Designing a minibinder against a CdiI immunity protein

The target was a CdiI immunity protein domain-containing protein from Thiodiazotropha.

Target sequence: MRMNKEALNYFFKGYFHQDWFAEYGIFENAVRDFCDNESESRVTSVKIAIDELIAHGDVTEQMIYEFGGYVKPSALDFTPEEWLTKVVEIMGE

Starting binder sequence: DFARVLRRVREYRRARRRVLRVESELREAEAERRRSGSARERVRELRRRLRELKIESSSAFQEAFGPEFEPYRDELYEIFGDEAARRPQQ

Every structure and binding outcome described here was computed, not measured.

Step 1. Y12F with F61Y was a predicted loss for binding. In the starting binder, Y12 on helix 1 grazed target Q18, while F61 on helix 2 lay against target Q18 and Y70. Removing a hydroxyl from one ring and adding one to the other left no reliable model of the complex. Neither mutation was kept.

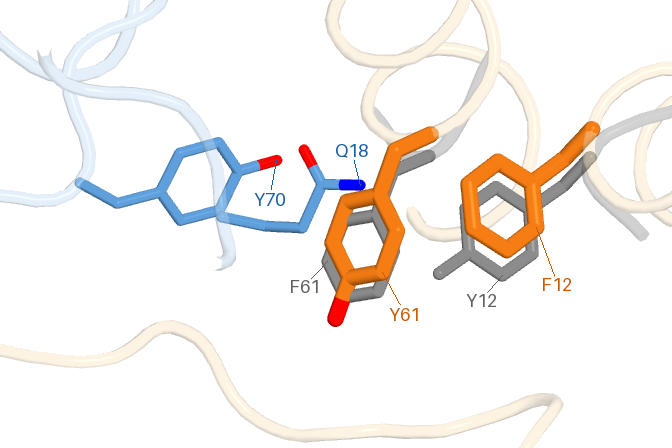
Y12F and F61Y near target Q18 and Y70, with old side chains gray, new ones orange and target residues blue. In every panel, a dashed line is a polar contact in that particular model; the text counts only contacts that most of the models share.

Step 2. With R51V and S57Y, both on helix 2, the modelled interaction suffered. Arginine had contacted target Y10, G14 and Y15, hydrogen-bonding to the last two, and formed a salt bridge with target D33. Valine retained only the packing on Y10 and Y15. Tyrosine reached target Q18 and D19, where serine had bonded only to Q18, but these added contacts did not rescue the pair, which was dropped.

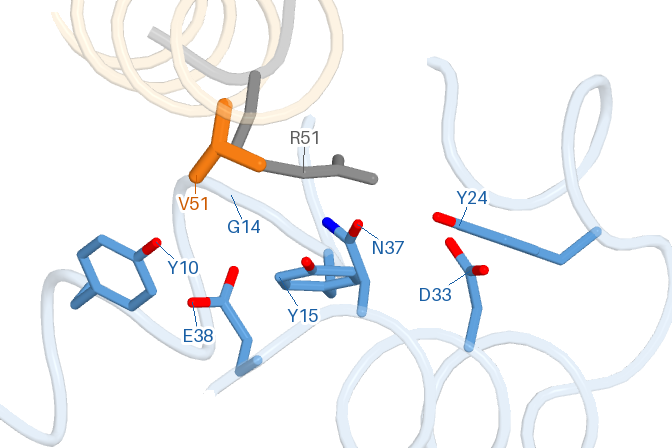
R51V near target Y10, G14, Y15 and D33.

Step 3. Predicted affinity with I55W and Q90M was severely compromised. Binder I55 had nestled against target Y10, K13 and G14, and the terminal Q90 had touched target K72. No dependable pose emerged. Tryptophan may have been too bulky for the isoleucine's place, though the two mutations were not separated.

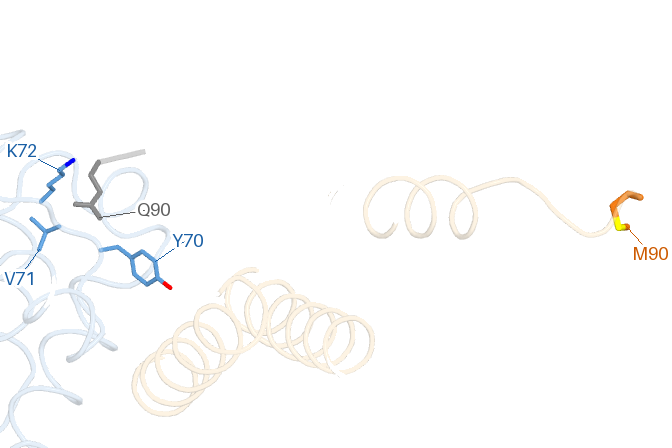
Q90M, laid onto the earlier pose, near target Y70, V71 and K72.

Step 4. The K54N, R87A mutant was expected to bind far less avidly than the best design so far, and it could not be placed with confidence. Binder K54 had lain along target H17 and paired with target E23, whereas loop residue R87 had no stable contact. Losing the lysine's reach and charge was the likelier cause.

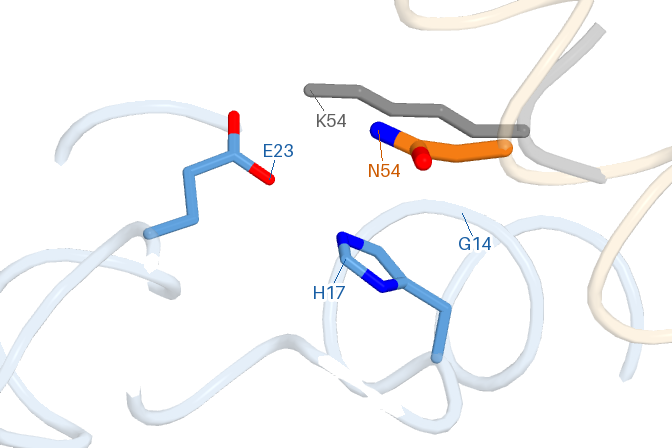
K54N near target G14, H17 and E23.

Step 5. Q62F was a large predicted loss. This helix 2 glutamine had hydrogen-bonded to the backbone of target Y65 and rested against Y65 and Y70. Phenylalanine gave no trustworthy complex, suggesting that an aromatic ring could not replace the amide, even among tyrosines.

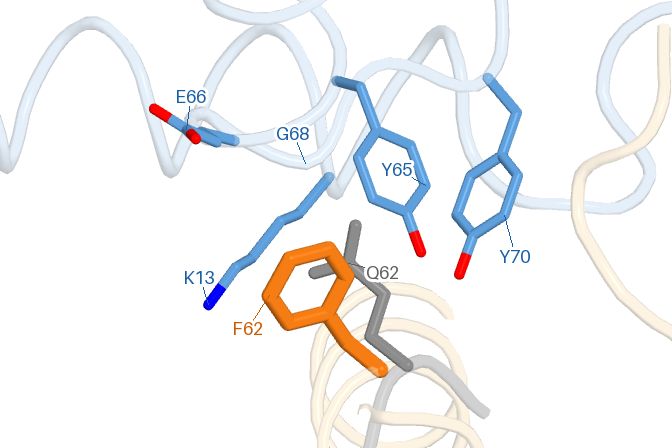
Q62F near target Y65, G68 and Y70.

Step 6. The computed interaction suffered badly with S57H. Serine had made a hydrogen bond to target Q18, and with histidine the pose became uncertain. Since tyrosine here had also been part of a loss, a ring may have been a poor fit beside this target loop.

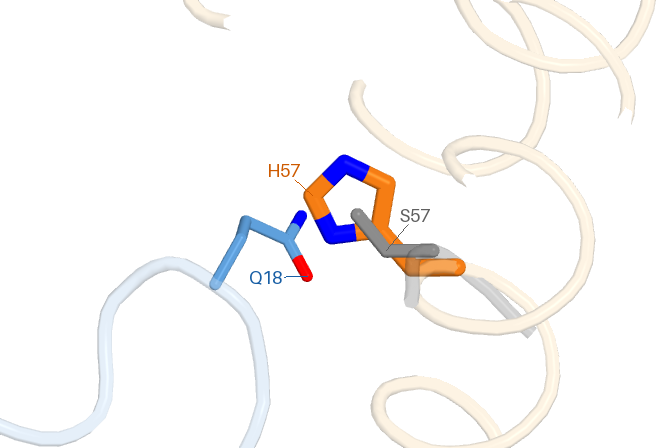
S57H beside target Q18.

Step 7. Predicted affinity for Q89P was essentially unaltered. The glutamine, in the binder's tail, had no lasting contact. Proline only brushed target Q18, W20 and Y70, and binder Q90 left target K72. These peripheral contacts seemed to matter little, and the mutation was not kept.

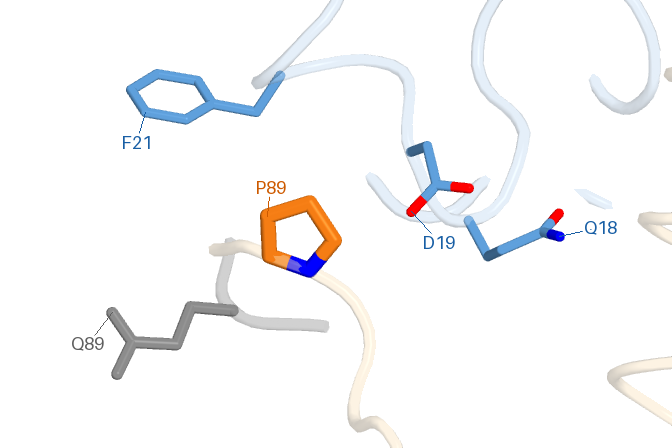
Q89P near target Q18, D19 and F21.

Step 8. The P88Y mutant was expected to bind less avidly than the best design so far, still the starting sequence. This tail proline had no steady hold on the target, yet tyrosine left the binding mode unresolved. The contacts did not explain the loss.

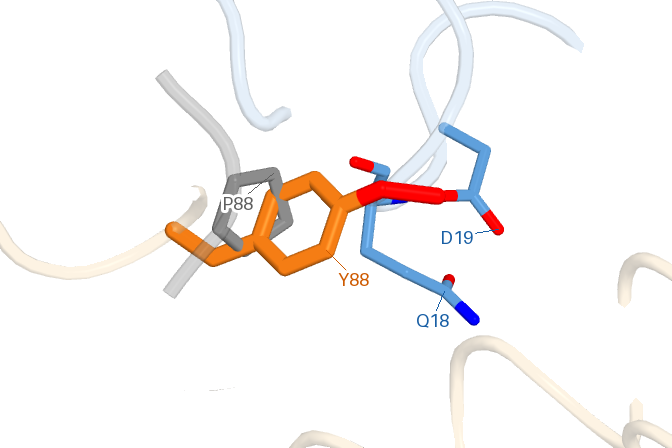
P88Y near target Q18 and D19.

Step 9. S58Q was a predicted gain for binding and was carried forward. On helix 2, serine had sat against target K13 and H17. Glutamine kept both contacts and added hydrogen bonds to the backbone of target Q18 and G68, so its longer polar side chain probably tied the helix to two target loops. Binder R16 also gained a salt bridge with target D19, while binder Q62 and Q90 lost contact with target Y70 and K72, respectively.

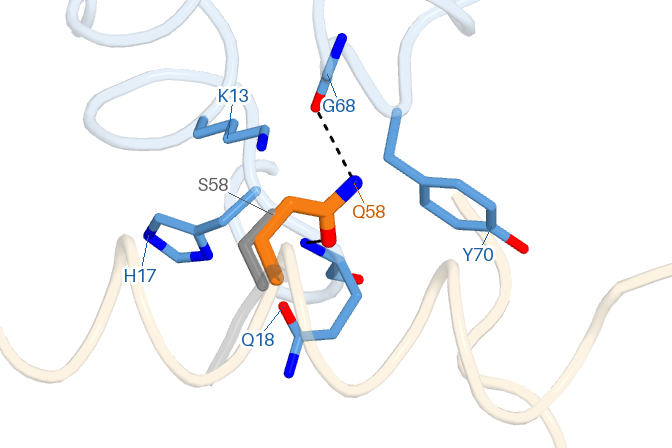
S58Q among target K13, H17, Q18, G68 and Y70.

Step 10. With I55V, made on the S58Q design, the modelled interaction suffered. Valine still touched target Y10 and K13 but no longer reached G14. Being one carbon smaller, it presumably filled the space against this target helix less well, and isoleucine stayed.

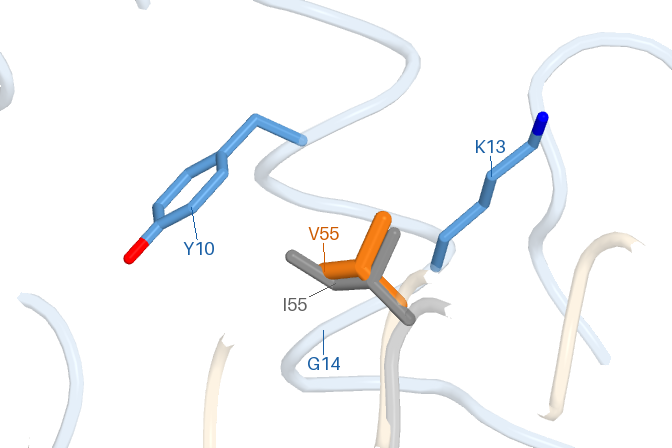
I55V against target Y10, K13 and G14.

Step 11. Predicted affinity for F61Y alone was severely compromised. Phenylalanine had packed against target Q18 and Y70, and one added hydroxyl was enough to leave no credible pose. The site may have lacked room or a bonding partner for that group, which could also account for step 1.

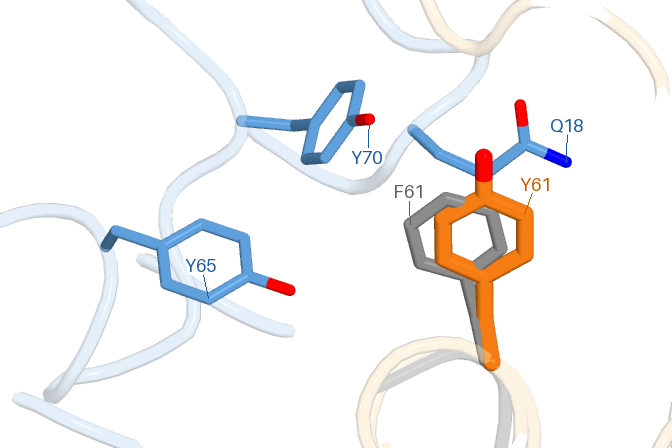
F61Y near target Q18, Y65 and Y70.

Step 12. The F61Y, Q62D mutant was expected to bind far less avidly than the best design so far, and again no pose was reliable. Besides altering the ring beside target Q18 and Y70, it replaced the glutamine that bonded to the target Y65 backbone and touched G68. Aspartate is shorter and normally cannot donate a hydrogen bond, but F61Y was so damaging alone that the effect of Q62D could not be judged.

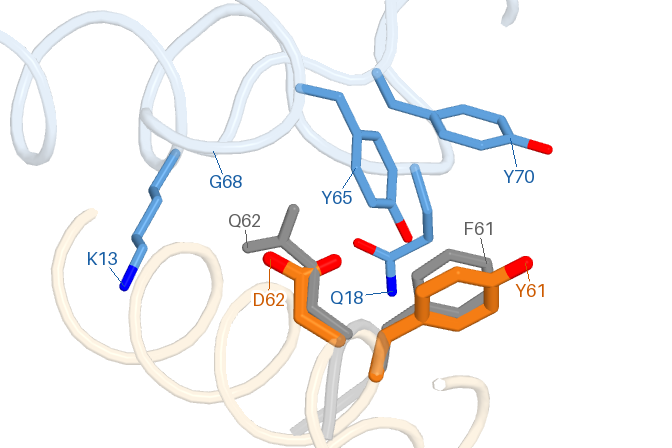
F61Y and Q62D, laid onto the earlier pose, near target Q18, Y65, G68 and Y70.

Step 13. Y12T with R16Y was a large predicted loss, with no convincing complex. From helix 1, binder Y12 had hydrogen-bonded to target Q18, and binder R16 had paired with target D19. The mutations shortened one side chain and removed the other's charge, probably loosening the hold on this loop, though their shares were unknown.

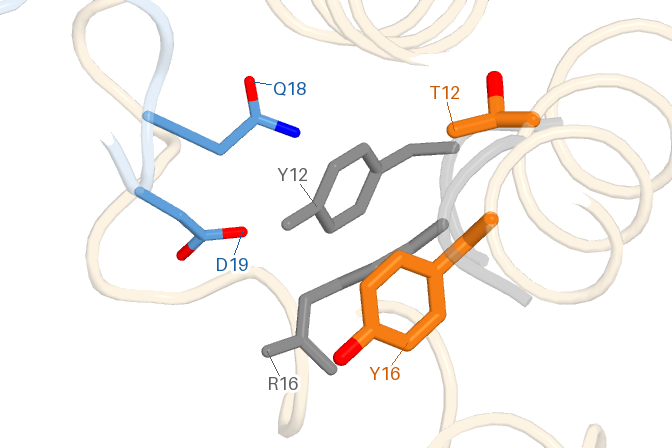
Y12T and R16Y near target Q18 and D19.

Step 14. The computed interaction suffered heavily with K54E and I55M, and the binder found no assured position. Glutamate put a negative charge where lysine had touched target H17 and paired with target E23. Methionine replaced the branched side chain against target Y10, K13 and G14. Charge repulsion was a plausible cause, but neither mutation was tested alone.

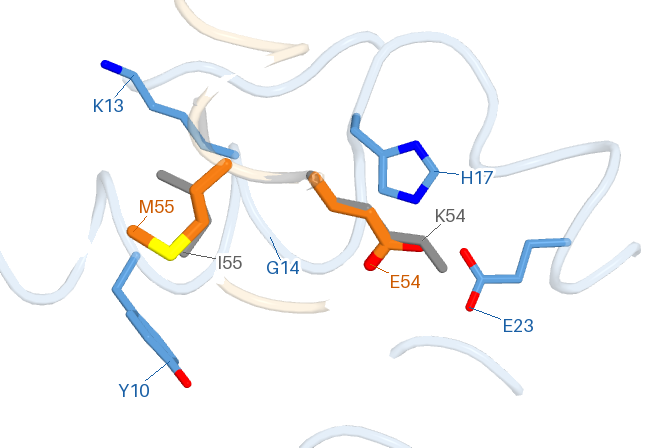
K54E and I55M, laid onto the earlier pose, near target Y10, K13, G14, H17 and E23.

Step 15. Predicted affinity for E23R, on binder helix 1, was about unaltered. The glutamate had no stable contact, while arginine formed a salt bridge with the target's own E23. Meanwhile binder R51 gave up target G14 and D33 and bonded to target Y10 and E38. The new salt bridge brought no net benefit, and the mutation was left behind.

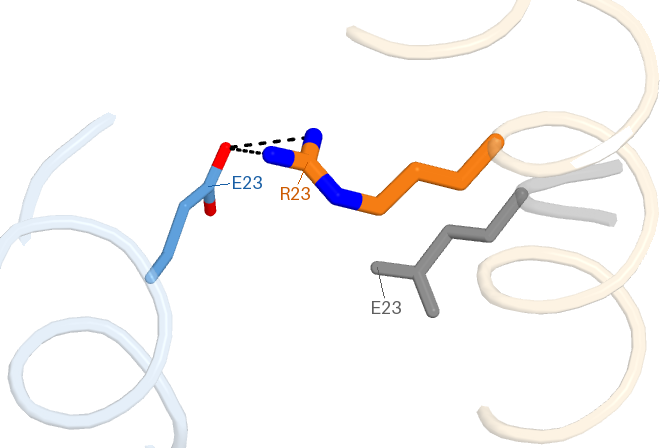
Binder E23R beside target E23.

Step 16. The R51V, S57A mutant was expected to bind more avidly, and it became the best design so far. Valine kept arginine's packing on target Y10 and Y15 without its polar bonds, and alanine gave up serine's bond to target Q18. Binder I55 also lost contact with target G14, and the two E23 residues came close, so the contacts did not explain the gain. The contrast with step 2 suggested that position 57 suited a small residue, although Q58 was now present too and neither mutation was isolated.

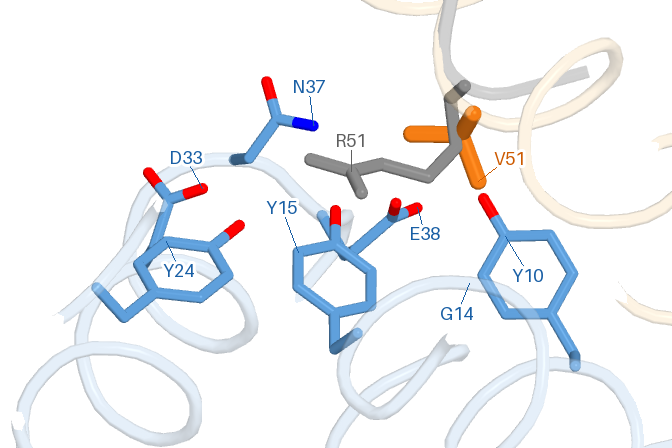
R51V near target Y10, G14, Y15 and D33.

Step 17. P88E was a predicted loss for binding. In the new best design, this tail proline rested on target Y70. Glutamate made no lasting contact and the binder shifted, perhaps because a flexible, charged side chain could not replace a compact ring against the tyrosine. Proline was retained.

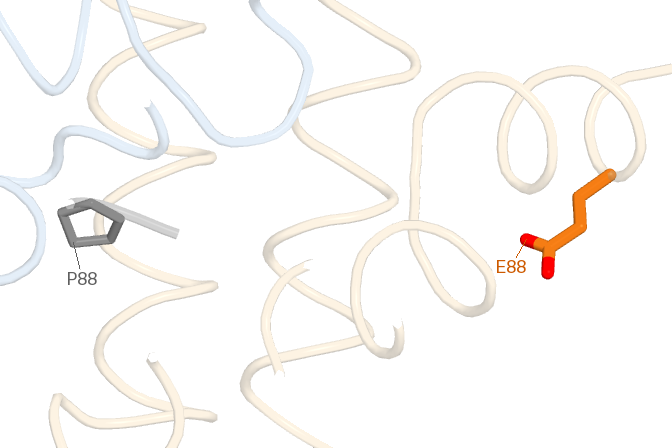
P88E, with the old binder laid onto the new pose and no target residue close enough to draw.

Step 18. With Q58S and P88E together, the modelled interaction suffered greatly. Serine still touched target K13 and H17 but lost the backbone bonds to Q18 and G68, and glutamate lost the packing on target Y70. The binder shifted, and new contacts from its I55, Q62 and F65 did not compensate. The drop exceeded that for P88E alone, suggesting that both mutations contributed.

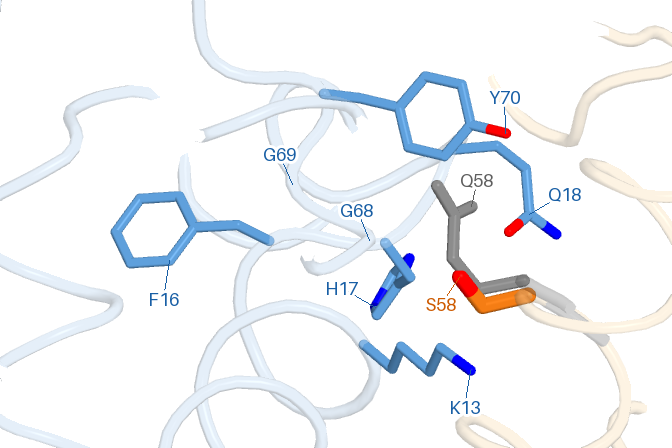
Q58S in the double mutant, near target K13, H17, Q18 and G68.

Step 19. Predicted affinity for Q58S alone was compromised. The bonds to the target Q18 and G68 backbone again disappeared, even as binder I55 regained target G14 and binder Q62 regained target Y70. This reversal of step 9 supported the inference that glutamine's hydrogen bonds outweighed that packing, and Q58 stayed.

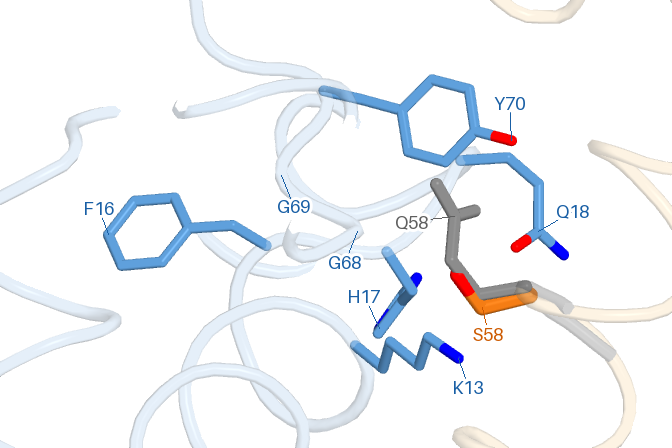
Q58S near target K13, H17, Q18 and G68.

The best design overall came from step 16 and carried R51V, S57A and S58Q. It was predicted to bind far better than the starting design, with a confidently modelled interface.

Final binder sequence: DFARVLRRVREYRRARRRVLRVESELREAEAERRRSGSARERVRELRRRLVELKIEAQSAFQEAFGPEFEPYRDELYEIFGDEAARRPQQ

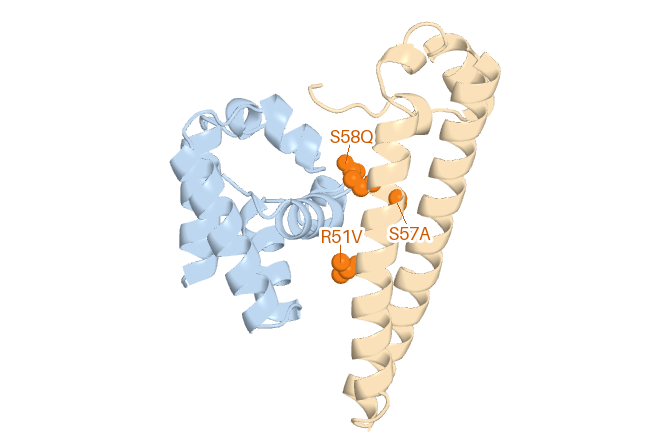
The final complex, with the target pale blue, the binder pale orange and side chains that differ from the start as orange spheres.

The predictions favored an interface carried by binder helix 2. The clearest preferences were glutamine at 58 to reach the backbone of target Q18 and G68, phenylalanine at 61 against target Q18 and Y70, glutamine at 62 for the target Y65 backbone, and isoleucine at 55 against target Y10 and K13. Valine at 51, on target Y10 and Y15, and alanine at 57 were favored as a pair. Proline at 88 suited target Y70. Evidence from double mutants alone supported a positive charge at 54 for target E23, and tyrosine at 12 with arginine at 16 for target Q18 and D19.

The models argued against rings at 57 and 62, a hydroxyl on the ring at 61, shorter side chains at 55 and 58, and tyrosine or glutamate at 88. An extra salt bridge did not by itself improve predicted binding, whereas reaching the backbone of the target's loops appeared to help.